# Substitutions in a minibinder against a Spiroplasma nitroreductase family protein

The target was a nitroreductase family protein from an unclassified Spiroplasma.

Target sequence: MNKFDILKEILLARHSWREYDPQKINEQDINEILEVARHSPSAFGSEPWHLIVVSNNKVKQELHPLIWKQKQVLNASHLFLILTNKKNAFTKNSAFLRLRYQTRYQNSDEKFEQLQNKLINYLKKYINDPEEWAKRQAYILLENIILCAFAKGIGTSPMEGFDGADIINYLETNKYIAPNEYNLAVVLTAGYLPKNKELPIKPQSLTYEQLVTKIE

Starting binder sequence: SEAKKRELERLLTDFRAYLRKNFGKDGDKYVQLVDSLLKALRDAESEEEIKSVAAFLQLVIRAVIREAKRRGMSTEEIEAFLEAARALS

Co-folded model of the target and the binder:
Amino acid sequence: MNKFDILKEILLARHSWREYDPQKINEQDINEILEVARHSPSAFGSEPWHLIVVSNNKVKQELHPLIWKQKQVLNASHLFLILTNKKNAFTKNSAFLRLRYQTRYQNSDEKFEQLQNKLINYLKKYINDPEEWAKRQAYILLENIILCAFAKGIGTSPMEGFDGADIINYLETNKYIAPNEYNLAVVLTAGYLPKNKELPIKPQSLTYEQLVTKIE
Amino acid sequence: SEAKKRELERLLTDFRAYLRKNFGKDGDKYVQLVDSLLKALRDAESEEEIKSVAAFLQLVIRAVIREAKRRGMSTEEIEAFLEAARALS
């Protein structure tokens, strides 16, 4: 089976899953998924994201009301909280830019200056809301996590129904993250697919003809 | 502000020395991250900028804690660095 056929099979079989096998995902599977997914592309290679992985049941229970009491939060083996950087990260010579760009090309000061100026000038000229721009990047990482998880028999459900500021405050108050650095882009629940299945009916996607206009 | 900046500089410098002493060449990648944070601290002018350096130092320290655990090393001294960085963020 060639690479396209393998990828096609995964992409066409994947769907959102909100009820999971109660068995916890083993940590090796989590680590392998995240090792691959961290190579996700981003504009200017900026990687304006940070991932919080939650397996602790008490933490899931405390987050549950902040994620609108959606039951998959409690039933999931793991939550992925995909955070994005606040706009102060994208200022000249910030700690964020130093960590992202300073070491990337063999610690070249010239490359650091080139990369940071390119990003800063682009955001200043073309992007009204850099923090929403960062969330667009985070959805690339999200999709790669979803696909890698499904390839390992792990179902997922991305969610936008949450009180983002309250979740960030929870993480700051409990010292899981430093204050004033992050926003929450999306929550992803994950768990092994149930053994005793009746797969949910997958909604029909737009037809190719509805989706695609070619300019030749 | 000035006092916090100097305190954070000492913390970064002390942590770099810790990495060199306890990780040798395997610590070089973490030392490079600490050196990048020292550069950012040099340029920091506001309390917000200084706190952000401390925030990103915490991420480096957490990565070192994971590495220490993988090697079966004690994390107690590294945890002390983490608490000091939290106090500055």

All structures and outcomes described here were predicted by a model, and none was measured experimentally.

## Trial 1: Val37, Pro42 and Tyr89

The binder received valine in place of Leu37, proline in place of Arg42 and tyrosine in place of Ser89. Predicted affinity fell sharply. Leu37 had rested against target Ala95 and Leu99, but the variant could not be placed reliably. Shortening that side chain may have loosened the contact, and proline may have distorted the binder's second helix.

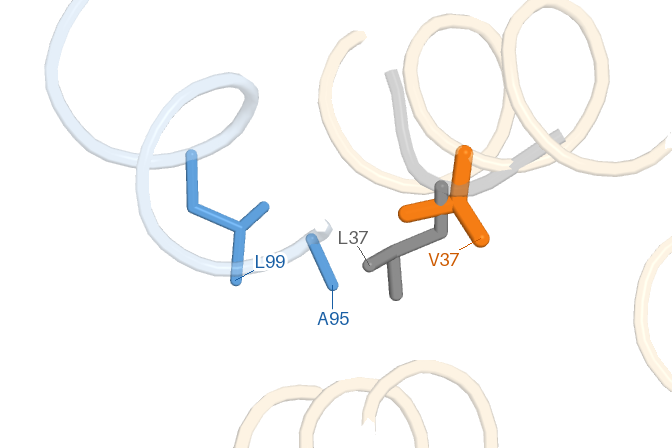
Valine (orange) in place of binder Leu37 (gray), overlaid on the earlier pose, with target Ala95 and Leu99 (blue). Only one of the repeated predictions is pictured each time, with dashes for its possible hydrogen bonds; the description keeps to bonds found in a majority of the models.

## Trial 2: His42 and Tyr48

Histidine in place of Arg42, with tyrosine in place of Glu48, was disfavored by the calculation. The first substitution removed a positive charge near target Arg98. The second exchanged a hydrogen bond to target Asn88 for packing there and a hydrogen bond to target Glu181. These plausible contacts did not explain the decline.

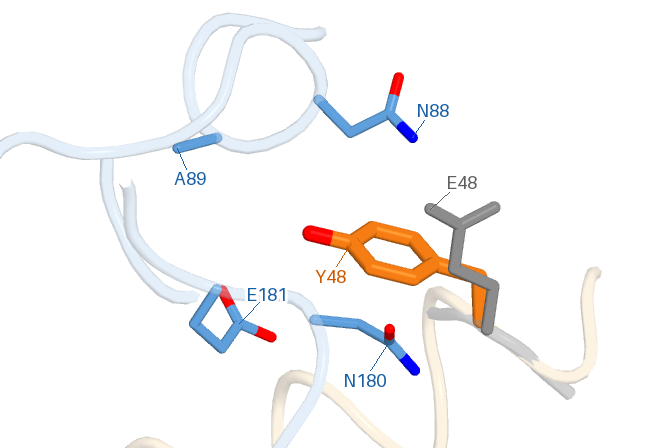
Tyrosine in place of binder Glu48, with target Asn88 and Glu181.

## Trial 3: Ala37, Arg39 and Pro56

With alanine in place of Leu37, arginine in place of Lys39 and proline in place of Phe56, computed binding went down steeply. No dependable arrangement emerged. Leu37 and Phe56 had together covered the target's hydrophobic patch of Ala95, Phe96 and Leu99. Smaller residues probably covered it poorly, and proline, lacking a backbone amide hydrogen, may have disrupted the binder's third helix.

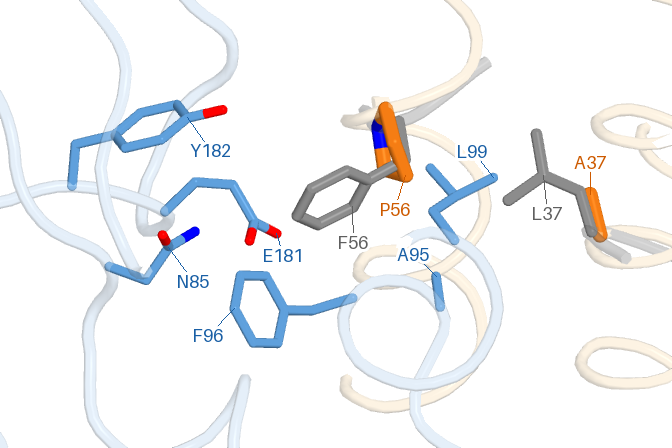
Proline and alanine in place of binder Phe56 and Leu37, overlaid on the earlier pose, with target Ala95, Phe96 and Leu99.

## Trial 4: Lys52 and Tyr89

Lysine in place of Ser52 and tyrosine in place of Ser89 made the modelled interaction much weaker. Ser52 had hydrogen-bonded to target Glu181, while Ser89 had grazed target Ala178 and Pro179. Although lysine can pair with glutamate, its length may have been awkward here; the variant's position was too uncertain to tell.

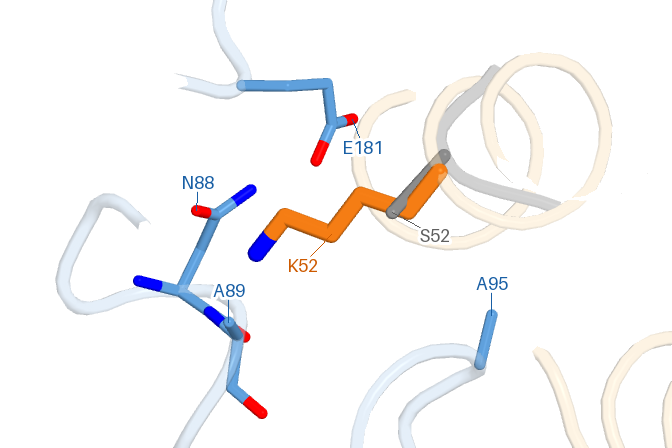
Lysine in place of binder Ser52, overlaid on the earlier pose, with target Asn88 and Glu181.

## Trial 5: Gly55 and Gln86

With glycine in place of Ala55 and glutamine in place of Arg86, predicted affinity rose. Glutamine preserved arginine's packing against target Lys175 and the hydrogen bond to its backbone, perhaps while easing repulsion between positive side chains. Glycine gave up packing against target Glu181, and binder Leu37 lost contact with target Ala95. Neither substitution could be credited alone, and both were carried forward in the current lead.

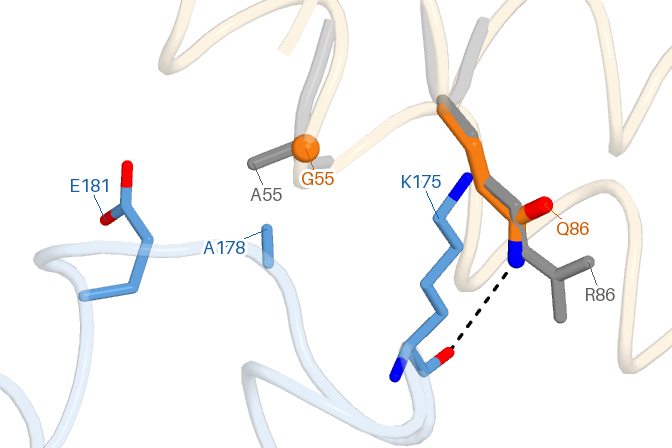
Glutamine and glycine in place of binder Arg86 and Ala55, with target Lys175, Ala178 and Glu181.

## Trial 6: Met32, Ala36 and His56

The next variant had methionine in place of Gln32, alanine in place of Ser36 and histidine in place of Phe56. It was superior by the score and became the current lead. Methionine settled against target Thr103, which glutamine had only brushed. Alanine retained contact with target Arg98 and Gln102, and histidine's ring still covered the hydrophobic patch. Binder Leu37 regained target Ala95, and binder Lys39 reached target Gln102. Fuller packing along the second helix may have explained the combined gain.

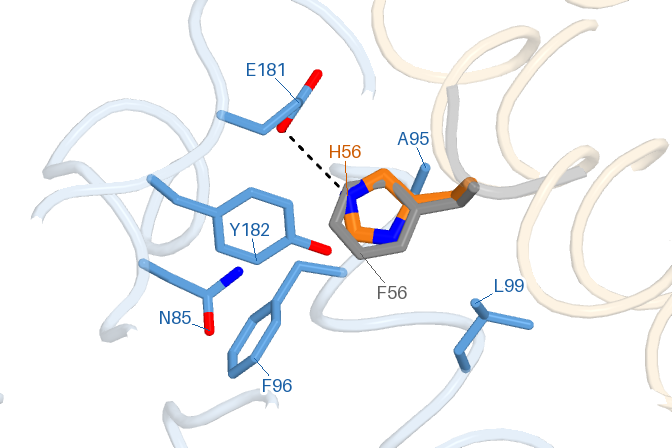
Histidine in place of binder Phe56, with target Ala95, Phe96 and Leu99.

## Trial 7: Tyr39 and Ile62

Tyrosine in place of Lys39, with isoleucine in place of Arg62, was strongly disfavored by the calculation. Tyrosine still lay against target Arg98 and Gln102 but could not replace the salt bridge to target Asp109. Isoleucine lost arginine's hydrogen bond to the backbone of target Lys175. Nearby packing also thinned, and a new salt bridge from binder Arg66 to target Glu27 apparently did not compensate.

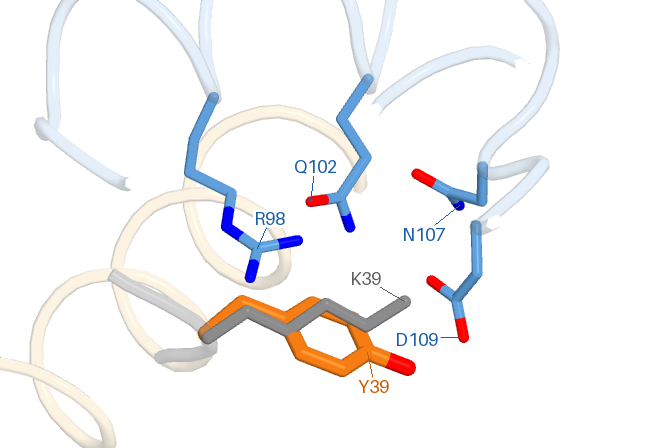
Tyrosine in place of binder Lys39, with target Arg98, Gln102 and Asp109.

## Trial 8: Trp43, Leu62 and Leu86

This trial put tryptophan in place of Asp43 and leucine in place of both Arg62 and Gln86. The modelled interaction got far weaker. Tryptophan kept contact with target Asn93 but forfeited the salt bridge to target Arg98. Both leucines largely withdrew from target Lys175, although binder Gln58 gained a hydrogen bond to its backbone. Binder His56 also lost target Phe96. Replacing polar residues with hydrophobic ones probably suited these sites poorly.

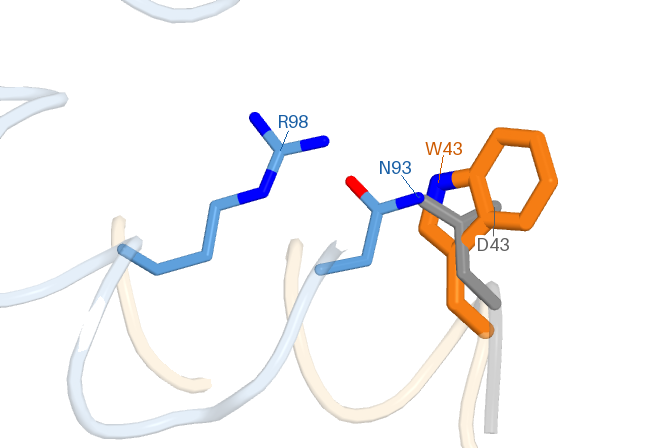
Tryptophan in place of binder Asp43, with target Asn93 and Arg98.

## Trial 9: Arg39 and Leu62

With arginine in place of Lys39 and leucine in place of Arg62, computed binding went down. Arg39 maintained the salt bridge to target Asp109 but brought its charge close to target Arg98. Leu62 could not hydrogen-bond to target Lys175, and binder Ala36 and Leu37 lost some packing. The decline was milder than in trial 7, consistent with a benefit from retaining the salt bridge.

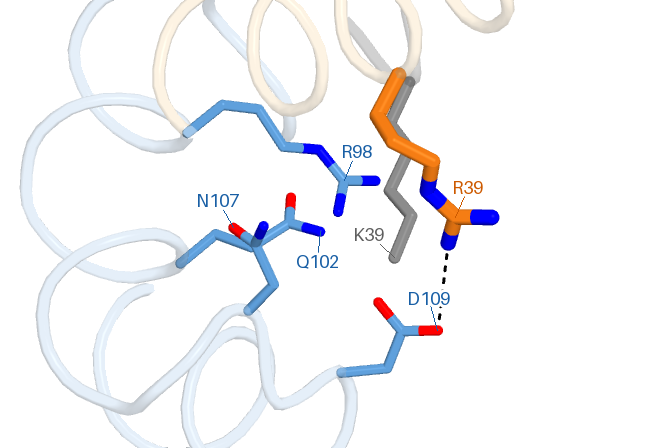
Arginine in place of binder Lys39, with target Arg98, Gln102 and Asp109.

## Trial 10: Gln40 and Gln43

Glutamine in place of both Ala40 and Asp43 gave a design far inferior by the score. Its placement was unresolved. Ala40 had sat against target Ala95 and Arg98, where a longer side chain may not have fitted, and neutral glutamine could not reproduce the salt bridge from Asp43 to that arginine.

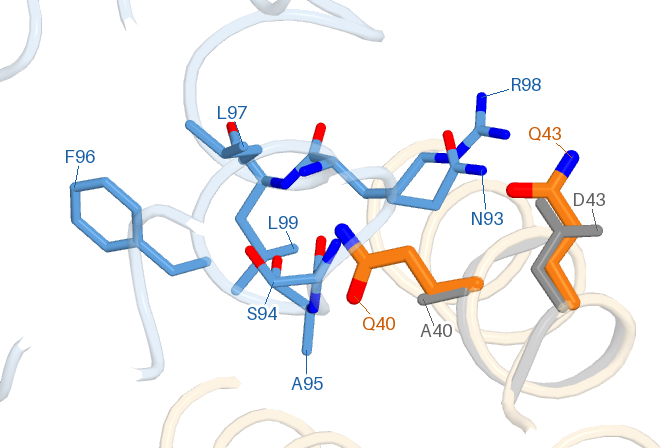
Glutamine in place of binder Ala40 and Asp43, overlaid on the earlier pose, with target Asn93, Ala95 and Arg98.

## Trial 11: Thr36, Gln56 and Val89

The substitutions were threonine in place of Ala36, glutamine in place of His56 and valine in place of Ser89. Predicted affinity fell. Glutamine gained a hydrogen bond to target Tyr182 but left target Ala95 and Phe96. Threonine shifted toward target Leu99 and Thr103, while binder Met32, Leu33 and Leu37 all lost contacts. Reduced hydrophobic coverage plausibly outweighed the gains, including valine's packing against target Pro179.

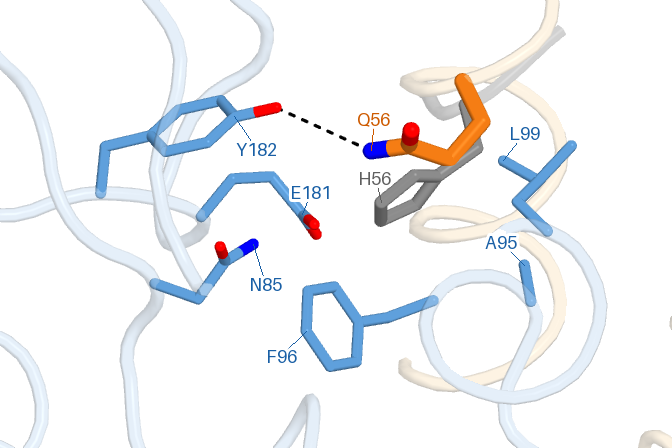
Glutamine in place of binder His56, with target Ala95, Phe96, Leu99 and Tyr182.

## Trial 12: Ser33, Thr53 and Tyr89

Serine in place of Leu33, threonine in place of Val53 and tyrosine in place of Ser89 were together disfavored by the calculation. Serine scarcely reached target Leu99, and threonine, like valine, only skimmed target Ala95. Tyrosine lay along target Ile177, Ala178 and Pro179 and hydrogen-bonded to the backbone of target Lys175. Further contacts appeared elsewhere, but losing leucine's nonpolar packing may have mattered more.

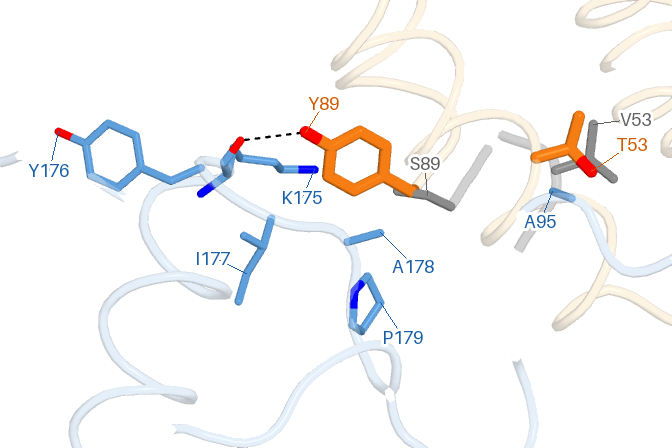
Tyrosine and threonine in place of binder Ser89 and Val53, with target Ala95 and Lys175 through Pro179.

## Trial 13: Leu40, Leu55 and Ala89

With leucine in place of both Ala40 and Gly55, and alanine in place of Ser89, computed binding went down greatly. The model found no trustworthy placement. As in trial 10, enlarging position 40 may have crowded target Ala95 and Arg98, though added bulk at position 55 could also have interfered.

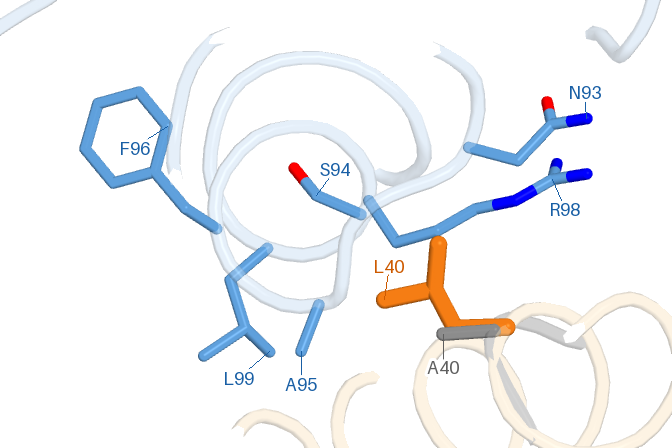
Leucine in place of binder Ala40, overlaid on the earlier pose, with target Ala95 and Arg98.

## Trial 14: Arg37 and Ala43

Arginine in place of Leu37 and alanine in place of Asp43 left the modelled interaction much weaker. The geometry of the complex was uncertain. In the earlier arrangement, arginine would have put a charge against nonpolar target Ala95 and Leu99, while alanine would have removed the salt bridge to target Arg98. Either could have contributed.

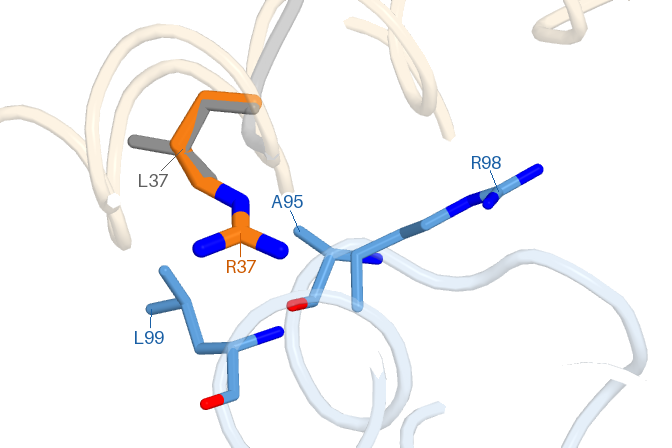
Arginine in place of binder Leu37, overlaid on the earlier pose, with target Ala95, Arg98 and Leu99.

## Trial 15: Leu52 and Met59

A variant with leucine in place of Ser52 and methionine in place of Leu59 was far inferior by the score. Methionine preserved contact with target His50. Leu52 pressed against target Glu181 without serine's hydrogen bond. Covering a carboxylate with hydrocarbon is generally costly and may have driven the decline, although the substitutions were not separated.

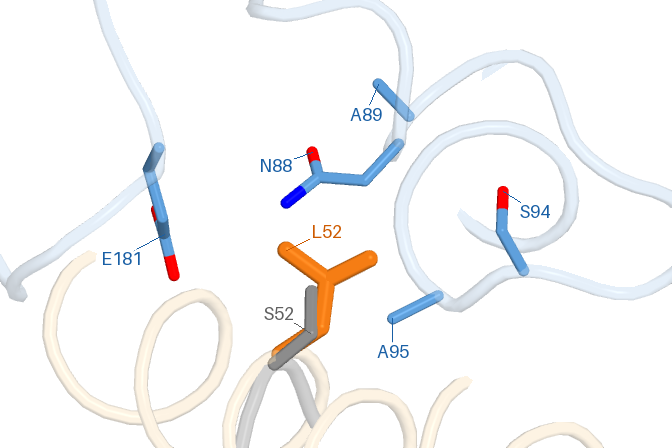
Leucine in place of binder Ser52, with target Asn88 and Glu181.

## The design with Met32, Ala36, Gly55, His56 and Gln86

The best design overall came from trial 6 and included the substitutions of trial 5. Its predicted affinity was far above that of the starting binder, and its interface was modelled with confidence.

Final binder sequence: SEAKKRELERLLTDFRAYLRKNFGKDGDKYVMLVDALLKALRDAESEEEIKSVAGHLQLVIRAVIREAKRRGMSTEEIEAFLEAAQALS

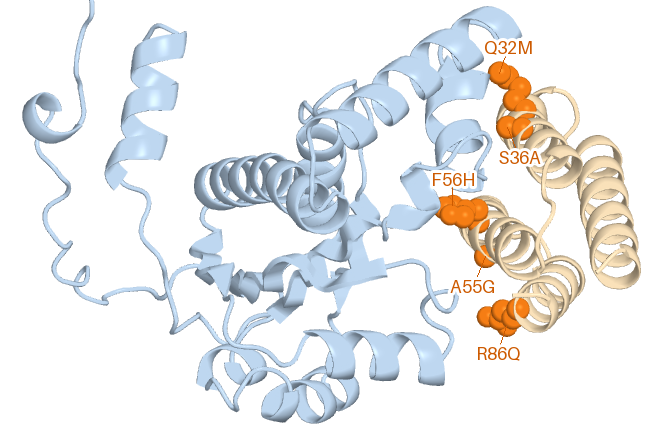
The final complex, with the target pale blue, the binder pale orange and the substituted side chains as orange spheres.

## What the predictions favored

Every trial combined substitutions, so preferences at single positions remained inferences. The predictions favored covering the target's Ala95, Phe96 and Leu99 patch with leucines at binder positions 33 and 37 and a ring at 56, histidine in the best design. Alongside these, methionine at 32 reached target Thr103, and alanines at 36 and 40 fitted against the target helix.

Around this patch, the calculation favored complementary polar groups on the binder: Lys39 for target Asp109, Asp43 for target Arg98, Ser52 for target Glu181 and Arg62 for the backbone of target Lys175. The best design also set neutral Gln86 against that lysine, kept Leu59 against target His50 and had glycine at 55.

The predictions argued against proline within the binder's helices, bulk at 40 or 52, shortened or charged residues at 37, and hydrophobic replacements for the polar partners. Extra contacts at the binder's C terminus did not rescue designs that had lost central packing.